# Reading a Thioesterase Surface Through a Small Binder

The target is a bacterial thioesterase, a member of a broad group of enzymes that split thioester bonds; the sequence used here may be one domain of it. The binder is a 67-residue miniprotein. All the structures and all the effects on binding described below were computed by a prediction model, and none was measured at the bench.

Target sequence: MEIRPGATAEVALTVTPDRTADVLGNRGVTVLATPFLVGLLEQAAGALIHPHLPPGASTVGTMVEMRHLAPTPVGMTVRARATLLETDGRRYLFAVEAWDEREKVAEGRHERFVIPSLAKFLERATQKIGAAAPPHPPPVRPGPAPREAH

Starting binder sequence: SRRKEYEEYDENGNVRAKMYVELDSETGEIDLRIEALGFDDDDDDGADAVPLEQAAPTIIRFLADFV

In the starting model, the binder's third strand lay along a target strand. Ile30, Leu32, Ile34 and Ala36 paired backbone to backbone with the target's His68, Met66, Val64 and Thr62. Leu32 also packed against target Val38 and Met66, while binder Glu29 and Arg33 formed salt bridges with target Arg67 and Glu65.

Beyond the strand, Phe39 in a loop rested on target Val60, Thr62 and Phe113. The binder's first helix added Leu52, set among Gly61, Thr62, Met63 and Val64, and Glu53, which bridged to Arg112. Further along, Ile60 and Leu63 covered Pro35, with Ile60 also reaching Leu24.

Each mutant below was compared with the best design so far, which at first was this starting design.

## 1. L37F

Leu37 sat near the end of strand 3 and had no lasting contact with the target. The edit swapped one hydrophobic side chain for a larger, aromatic one.

Once L37F was adopted, the binder was predicted to bind the target more tightly, and the edit was carried forward. Phe37 made no lasting contact either, though the binder's modelled pose shifted. The contacts don't explain the gain.

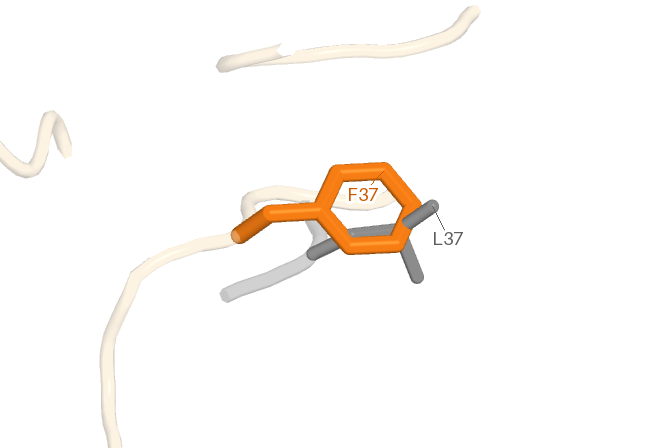
Close-up of L37F, with the old side chain in gray and the new one in orange; target residues would be blue, but none is close enough to be drawn. Throughout, dashed lines are the polar contacts of just the one model drawn; some don't hold up in repeat predictions, and the text doesn't count them.

## 2. E35L

Glu35, also on strand 3, packed against target Met63. The edit replaced its charged side chain with a hydrophobic one.

E35L is worth a look, because it was predicted to impair binding badly, and it was dropped. Leu35 still packed on Met63, but its neighbors fared less well: Leu32 lost Val38, Ile34 lost Val64, and Arg33 traded Met63 for Glu65. The weaker packing around the edit may account for the drop, since the edited residue kept its own contact.

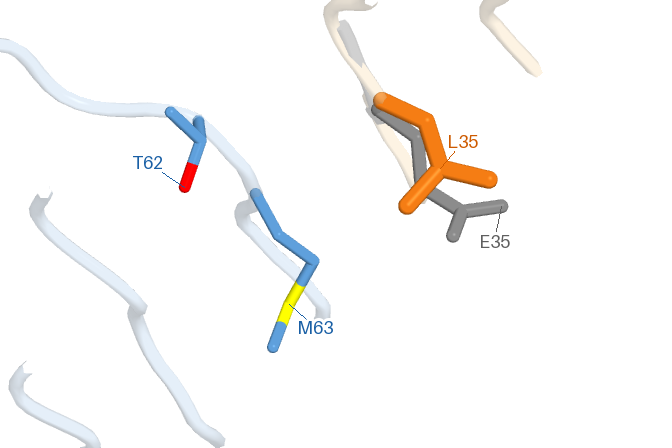
Close-up of E35L beside target Thr62 and Met63.

## 3. R2K/E53Q

Arg2, on strand 1, only grazed target His150. Glu53, on helix 1, did far more: it packed on Val60, hydrogen-bonded to the backbone of Gly61 and formed a salt bridge with Arg112, although it also sat near the like-charged Glu42.

On the matter of R2K/E53Q, binding was predicted to suffer, so neither edit was kept. Gln53 held on to Val60 and the Gly61 backbone but lost the salt bridge, while Lys2 merely brushed Ala149. Elsewhere, Ala64 gained Leu24 and Ile34 lost Val64. Glutamine has no charge to offer Arg112, a likely factor, though the paired edits can't be separated here.

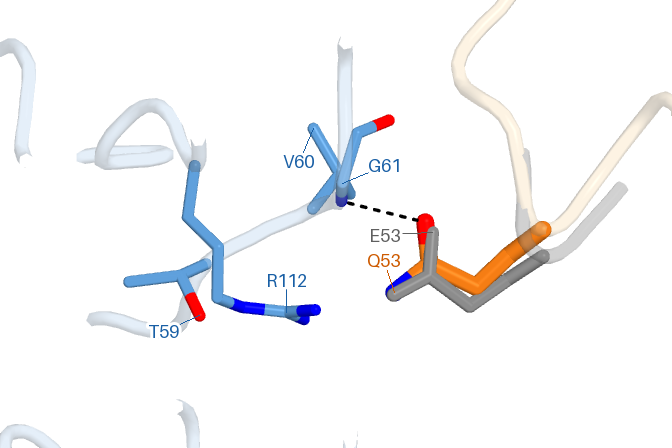
Close-up of E53Q with target Thr59, Val60, Gly61 and Arg112.

## 4. F39Y

Phe39, in the loop after strand 3, packed on target Val60, Thr62 and Phe113. The edit kept the aromatic ring and added a hydroxyl group.

Per the model, binding after F39Y moved downward relative to the best design so far, and Phe39 stayed. Tyr39 kept Thr62 and Phe113 but lost Val60, and Ala36 lost its packing on Thr62. The residue's backbone gained a hydrogen bond to Arg90, evidently not enough to compensate. The added polar group may suit this largely hydrophobic patch less well.

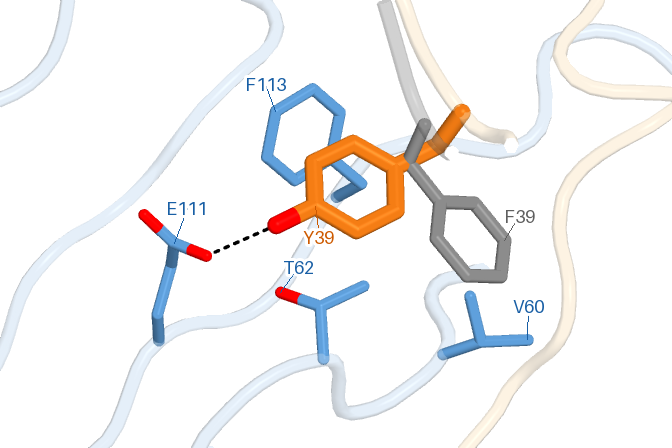
Close-up of F39Y near target Val60, Thr62, Glu111 and Phe113.

## 5. I60A

Ile60, on helix 1, packed against target Leu24 and Pro35. The edit trimmed it to a much smaller side chain.

With I60A adopted, the binder was predicted to bind the target more loosely, and the edit was set aside. Ala60 no longer held either residue; the one gain was Arg33 packing on Glu65. Alanine is probably too small to fill the space that isoleucine had occupied.

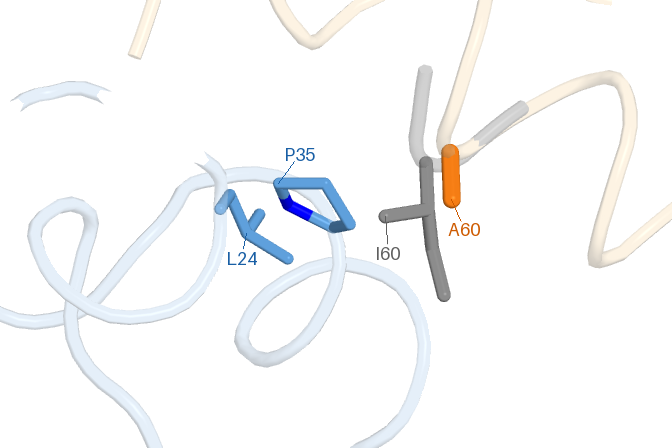
Close-up of I60A beside target Leu24 and Pro35.

## 6. E7L/L52R

Glu7, on strand 1, paired through its backbone with target Arg141. Leu52, on helix 1, paired the same way with Gly61 and packed on Gly61, Thr62, Met63 and Val64. The mutant put a hydrophobic residue at the first position and a positive charge at the second.

E7L/L52R is instructive, because it was predicted to impair binding severely; both edits were discarded. The pose shifted, Arg52 lost all its target contacts, and Leu7 only skimmed Arg141, Pro142 and Gly143. Pro51 picked up Thr62 and Phe113, yet Leu32 lost Val38 and Phe39 lost Thr62. A charged side chain is a poor substitute for leucine in such a packed spot, but the model can't say how much each edit contributed.

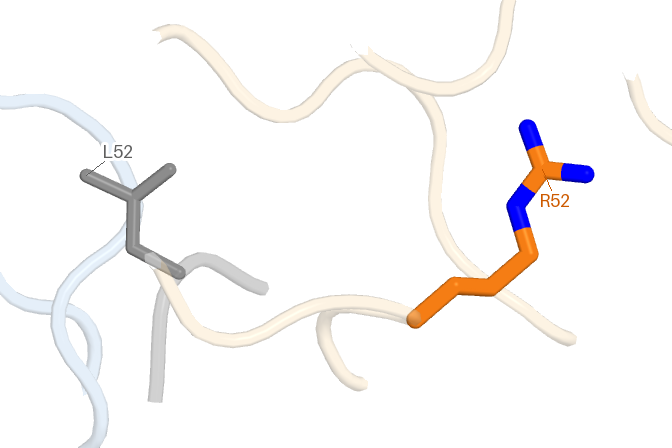
Close-up of L52R, with the old binder laid onto the new pose and no target residue close enough to be drawn.

## 7. E53W

This edit returned to Glu53, with its salt bridge to target Arg112, its hydrogen bond to the Gly61 backbone and its packing on Val60. It brought in a bulky aromatic side chain.

As for E53W, binding was predicted to suffer heavily, and Glu53 remained. The pose shifted, and Trp53 packed only on Glu42, with all three earlier favorable contacts gone. Tryptophan can't supply the negative charge that had paired with Arg112, and its bulk may have added to the trouble.

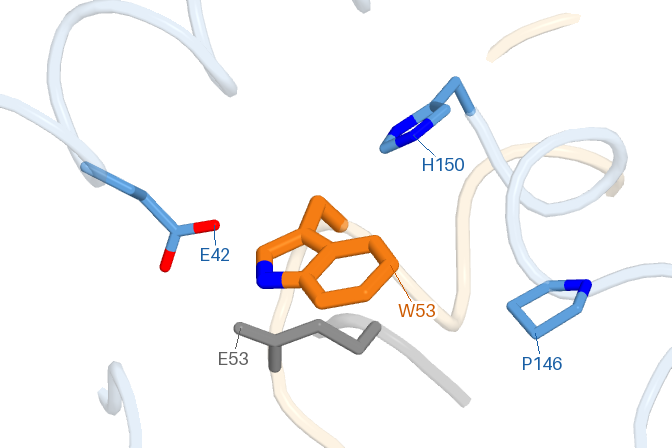
Close-up of E53W, with the old binder laid onto the new pose and target Glu42, Pro146 and His150 drawn.

## 8. F39E

Position 39 came up again, with Phe39 still resting on target Val60, Thr62 and Phe113. This time a negative charge replaced the aromatic ring.

Per the model, binding after F39E fell below that of the best design so far, and the edit was not kept. Glu39 held none of the three residues, and the pose shifted. New salt bridges appeared elsewhere, from Glu5 to Arg147 and from Asp48 to Arg90, but Leu32, Ile34 and Ala36 lost packing on Val38, Val64 and Thr62. A charged side chain is likely a poor match for this hydrophobic patch.

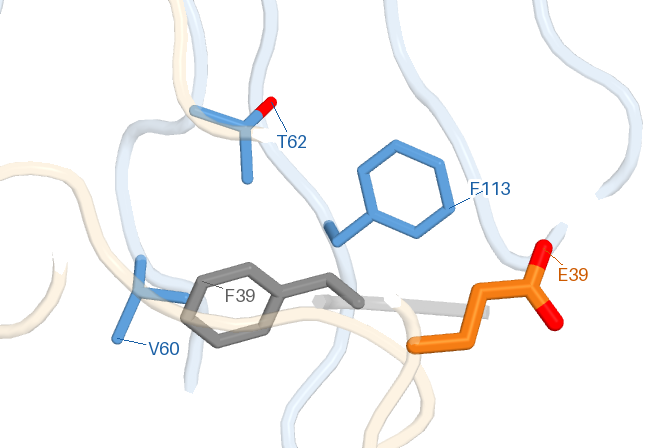
Close-up of F39E near target Val60, Thr62 and Phe113.

## 9. D41Y

Asp41, in the same loop as Phe39, made a hydrogen bond to target Arg90 through its backbone. The edit exchanged a small, negatively charged side chain for a large aromatic one.

After D41Y, the binder was predicted to hold the target more loosely, and Asp41 was retained. Tyr41 kept the backbone hydrogen bond, added another to Asp88 and packed on Phe113. The contacts, richer on paper, don't explain the loss.

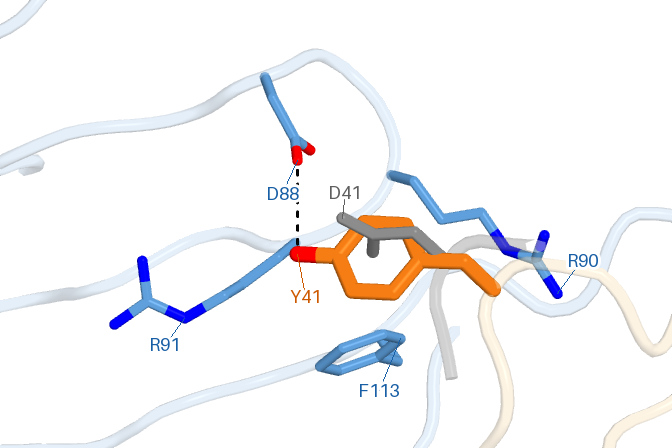
Close-up of D41Y with target Asp88, Arg90, Arg91 and Phe113.

## 10. A56R

Ala56, on helix 1, had no lasting contact with the target. The edit gave it a long, positively charged side chain.

A56R deserves attention, because it was predicted to improve binding, and it joined L37F in the best design so far. Arg56 formed a salt bridge with target Glu42, and Glu53 no longer sat close to that like-charged residue. The new pairing of opposite charges is the likely reason.

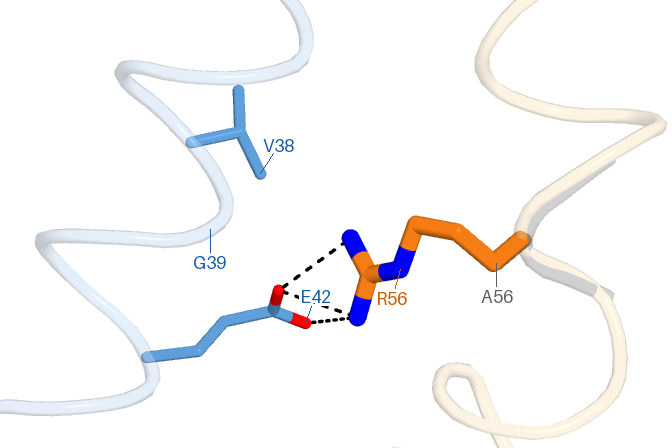
Close-up of A56R with target Val38, Gly39 and Glu42.

## 11. R61K

Arg61, also on helix 1, had no lasting contact with the target. The edit exchanged one positively charged side chain for another.

On the matter of R61K, binding was predicted to be essentially unaffected, and arginine was kept. Lys61 touched nothing lasting either, which fits a like-for-like change away from the contacts.

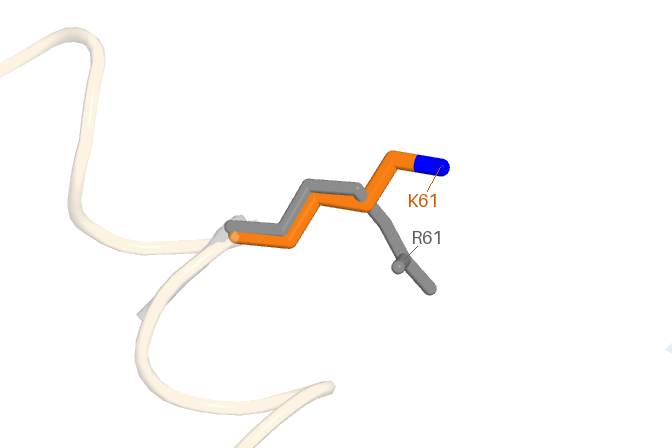
Close-up of R61K, with no target residue close enough to be drawn.

## 12. I30S/L32R

Both residues lay on strand 3. Ile30 paired through its backbone with target His68; Leu32 paired with Met66 and packed on Val38 and Met66. The mutant made the first side chain small and polar and the second positively charged.

Per the model, binding after I30S/L32R moved sharply downward, and neither edit was carried forward. The prediction didn't settle on a trustworthy pose, so no new contacts can be described. Putting polar and charged groups where Leu32 met hydrophobic residues may have hurt, but the two edits can't be told apart.

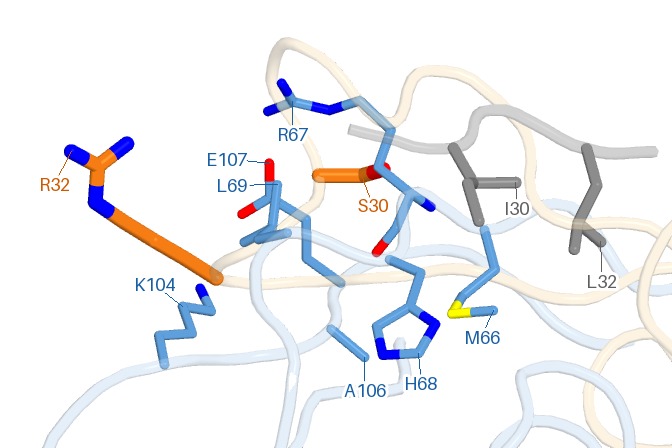
Close-up of L32R and I30S, laid onto the earlier design's pose, with target Met66, Arg67, His68, Leu69, Lys104, Ala106 and Glu107.

## 13. E5I/E53V

Glu5, on strand 1, lightly brushed target Gly143, Pro144 and Pro146. Glu53 still packed on Val60, bonded to the Gly61 backbone and bridged to Arg112. Both were changed to hydrophobic residues.

With E5I/E53V in place, the binder was predicted to bind far more loosely, and both glutamates stayed. Again the model gave no dependable pose from which to read contacts. Valine can't form a salt bridge with Arg112, a plausible part of the loss, though E5I may have contributed.

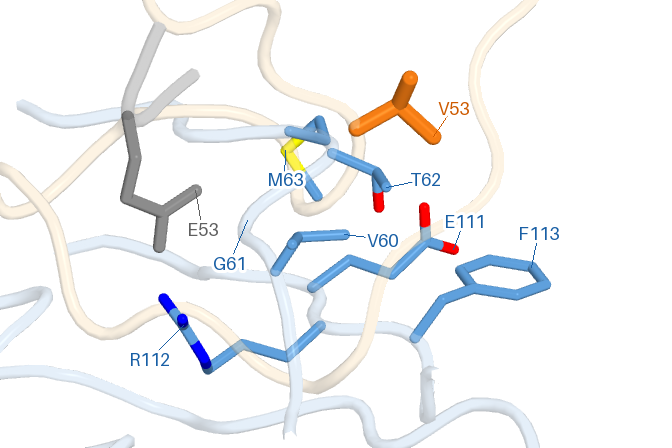
Close-up of E53V, laid onto the earlier design's pose, with target Val60, Gly61, Thr62, Met63, Glu111, Arg112 and Phe113.

## 14. L32S

Here Leu32 changed alone, from the hydrophobic residue facing target Val38 and Met66 to a small, polar one.

L32S is informative, because it was predicted to impair binding drastically, and Leu32 was kept. The modelled pose was too uncertain to yield contacts. Serine has little to offer a hydrophobic pocket, the probable cause, and this mutant shows that a change at position 32 is damaging by itself.

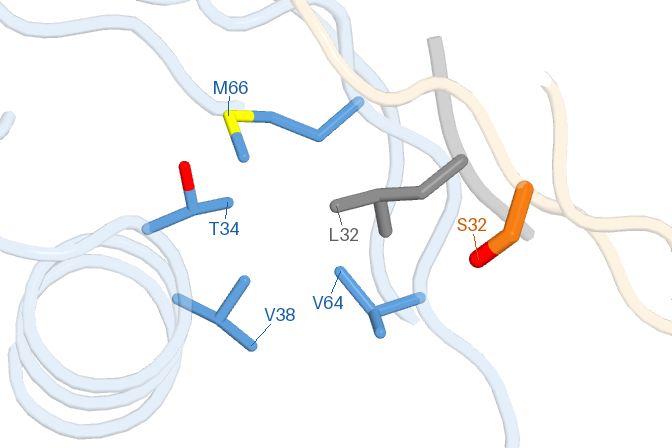
Close-up of L32S, laid onto the earlier design's pose, with target Thr34, Val38, Val64 and Met66.

## 15. R56D

Arg56, by now part of the best design so far, held a salt bridge with target Glu42. The edit reversed its charge.

As for R56D, binding was predicted to suffer greatly, and arginine stayed. Asp56 made no lasting contact. Phe39 gained a backbone hydrogen bond to Arg91 and Asp45 packed on Lys120, but Asp41 now sat near the like-charged Asp88. Aspartate can't pair with Glu42 as arginine did, which probably explains much of the loss.

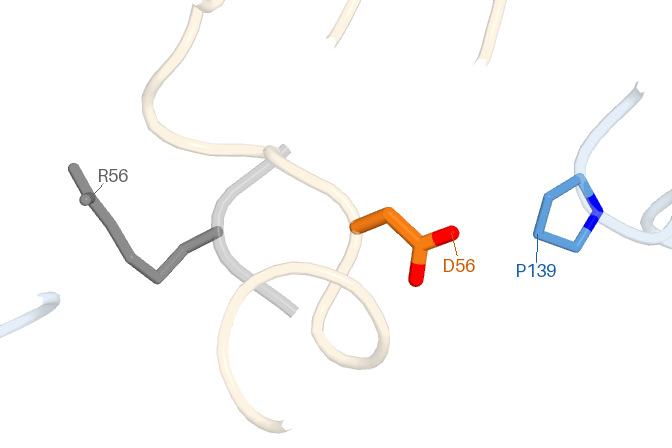
Close-up of R56D, with the old binder laid onto the new pose and target Pro139 drawn.

## 16. E29V/G46Y

Glu29, on strand 3, formed a salt bridge with target Arg67 and packed on Leu69. Gly46, in the loop before helix 1, had no lasting contact. The mutant placed a hydrophobic residue at the first position and an aromatic one at the second.

Per the model, binding after E29V/G46Y moved upward relative to the best design so far, and both edits were adopted. Val29 gave up the salt bridge but kept Leu69, while Tyr46 packed on Ile115 and Phe121. Leu52 gained Val64; Val67 gained Asn26 but lost its backbone hydrogen bonds to Thr34. Tyr46's new packing is a likely contributor, though the edits were never tested apart.

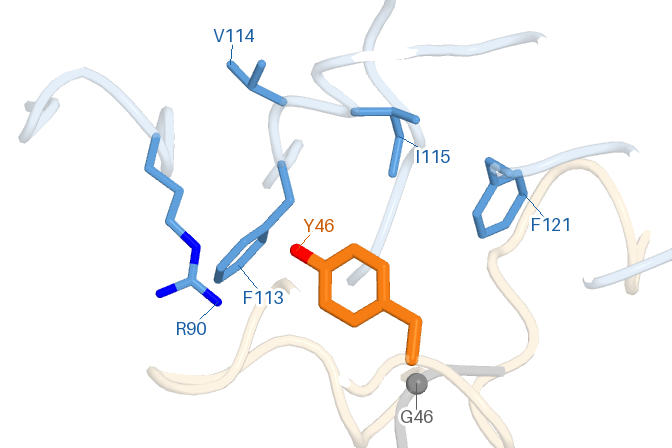
Close-up of G46Y with target Arg90, Phe113, Val114, Ile115 and Phe121.

## The final design

The overall best was the last mutant, carrying L37F, A56R, E29V and G46Y. It was predicted to bind far better than the starting design, with a confidently modelled interface.

Final binder sequence: SRRKEYEEYDENGNVRAKMYVELDSETGVIDLRIEAFGFDDDDDDYADAVPLEQARPTIIRFLADFV

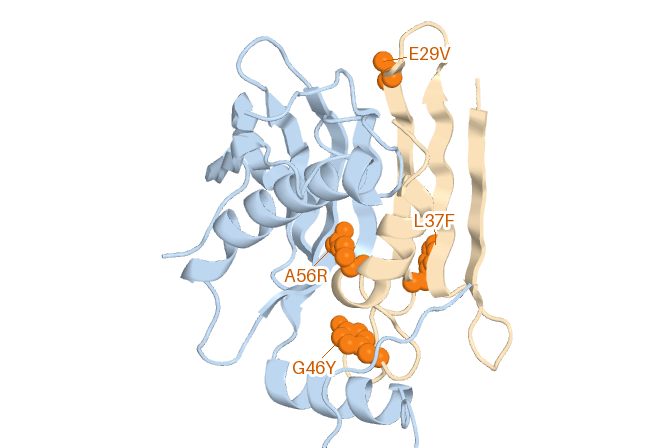
The whole final complex, with the target in pale blue, the binder in pale orange and the side chains that differ from the start shown as orange spheres.

## What this target wants from a binder

The predictions favor a binder strand that pairs with the target's backbone from Thr62 to His68, with a hydrophobic residue at position 32 to meet Val38 and Met66. Serine there was costly by itself, and arginine was part of a mutant that failed badly. Position 35 favored glutamate over leucine.

Next to the strand, position 39 calls for phenylalanine: tyrosine and glutamate were both predicted to be worse. Position 41 favored aspartate over tyrosine, for reasons the contacts leave open.

On the helix, position 53 wants glutamate facing Arg112. Tryptophan alone was harmful, and glutamine and valine each appeared in weaker pairs. Position 56 wants a positive charge facing Glu42, and position 60 a side chain large enough to cover Leu24 and Pro35. Leucine at 52 looks important too, though its replacement was tested only alongside another edit.

Valine at 29 and tyrosine at 46 are favored as a pair, with their separate shares unknown. Phenylalanine at 37 helped without a visible contact, and position 61 accepted arginine or lysine equally. Above all, the predictions advise against placing charge in the hydrophobic patches or a negative side chain opposite Glu42.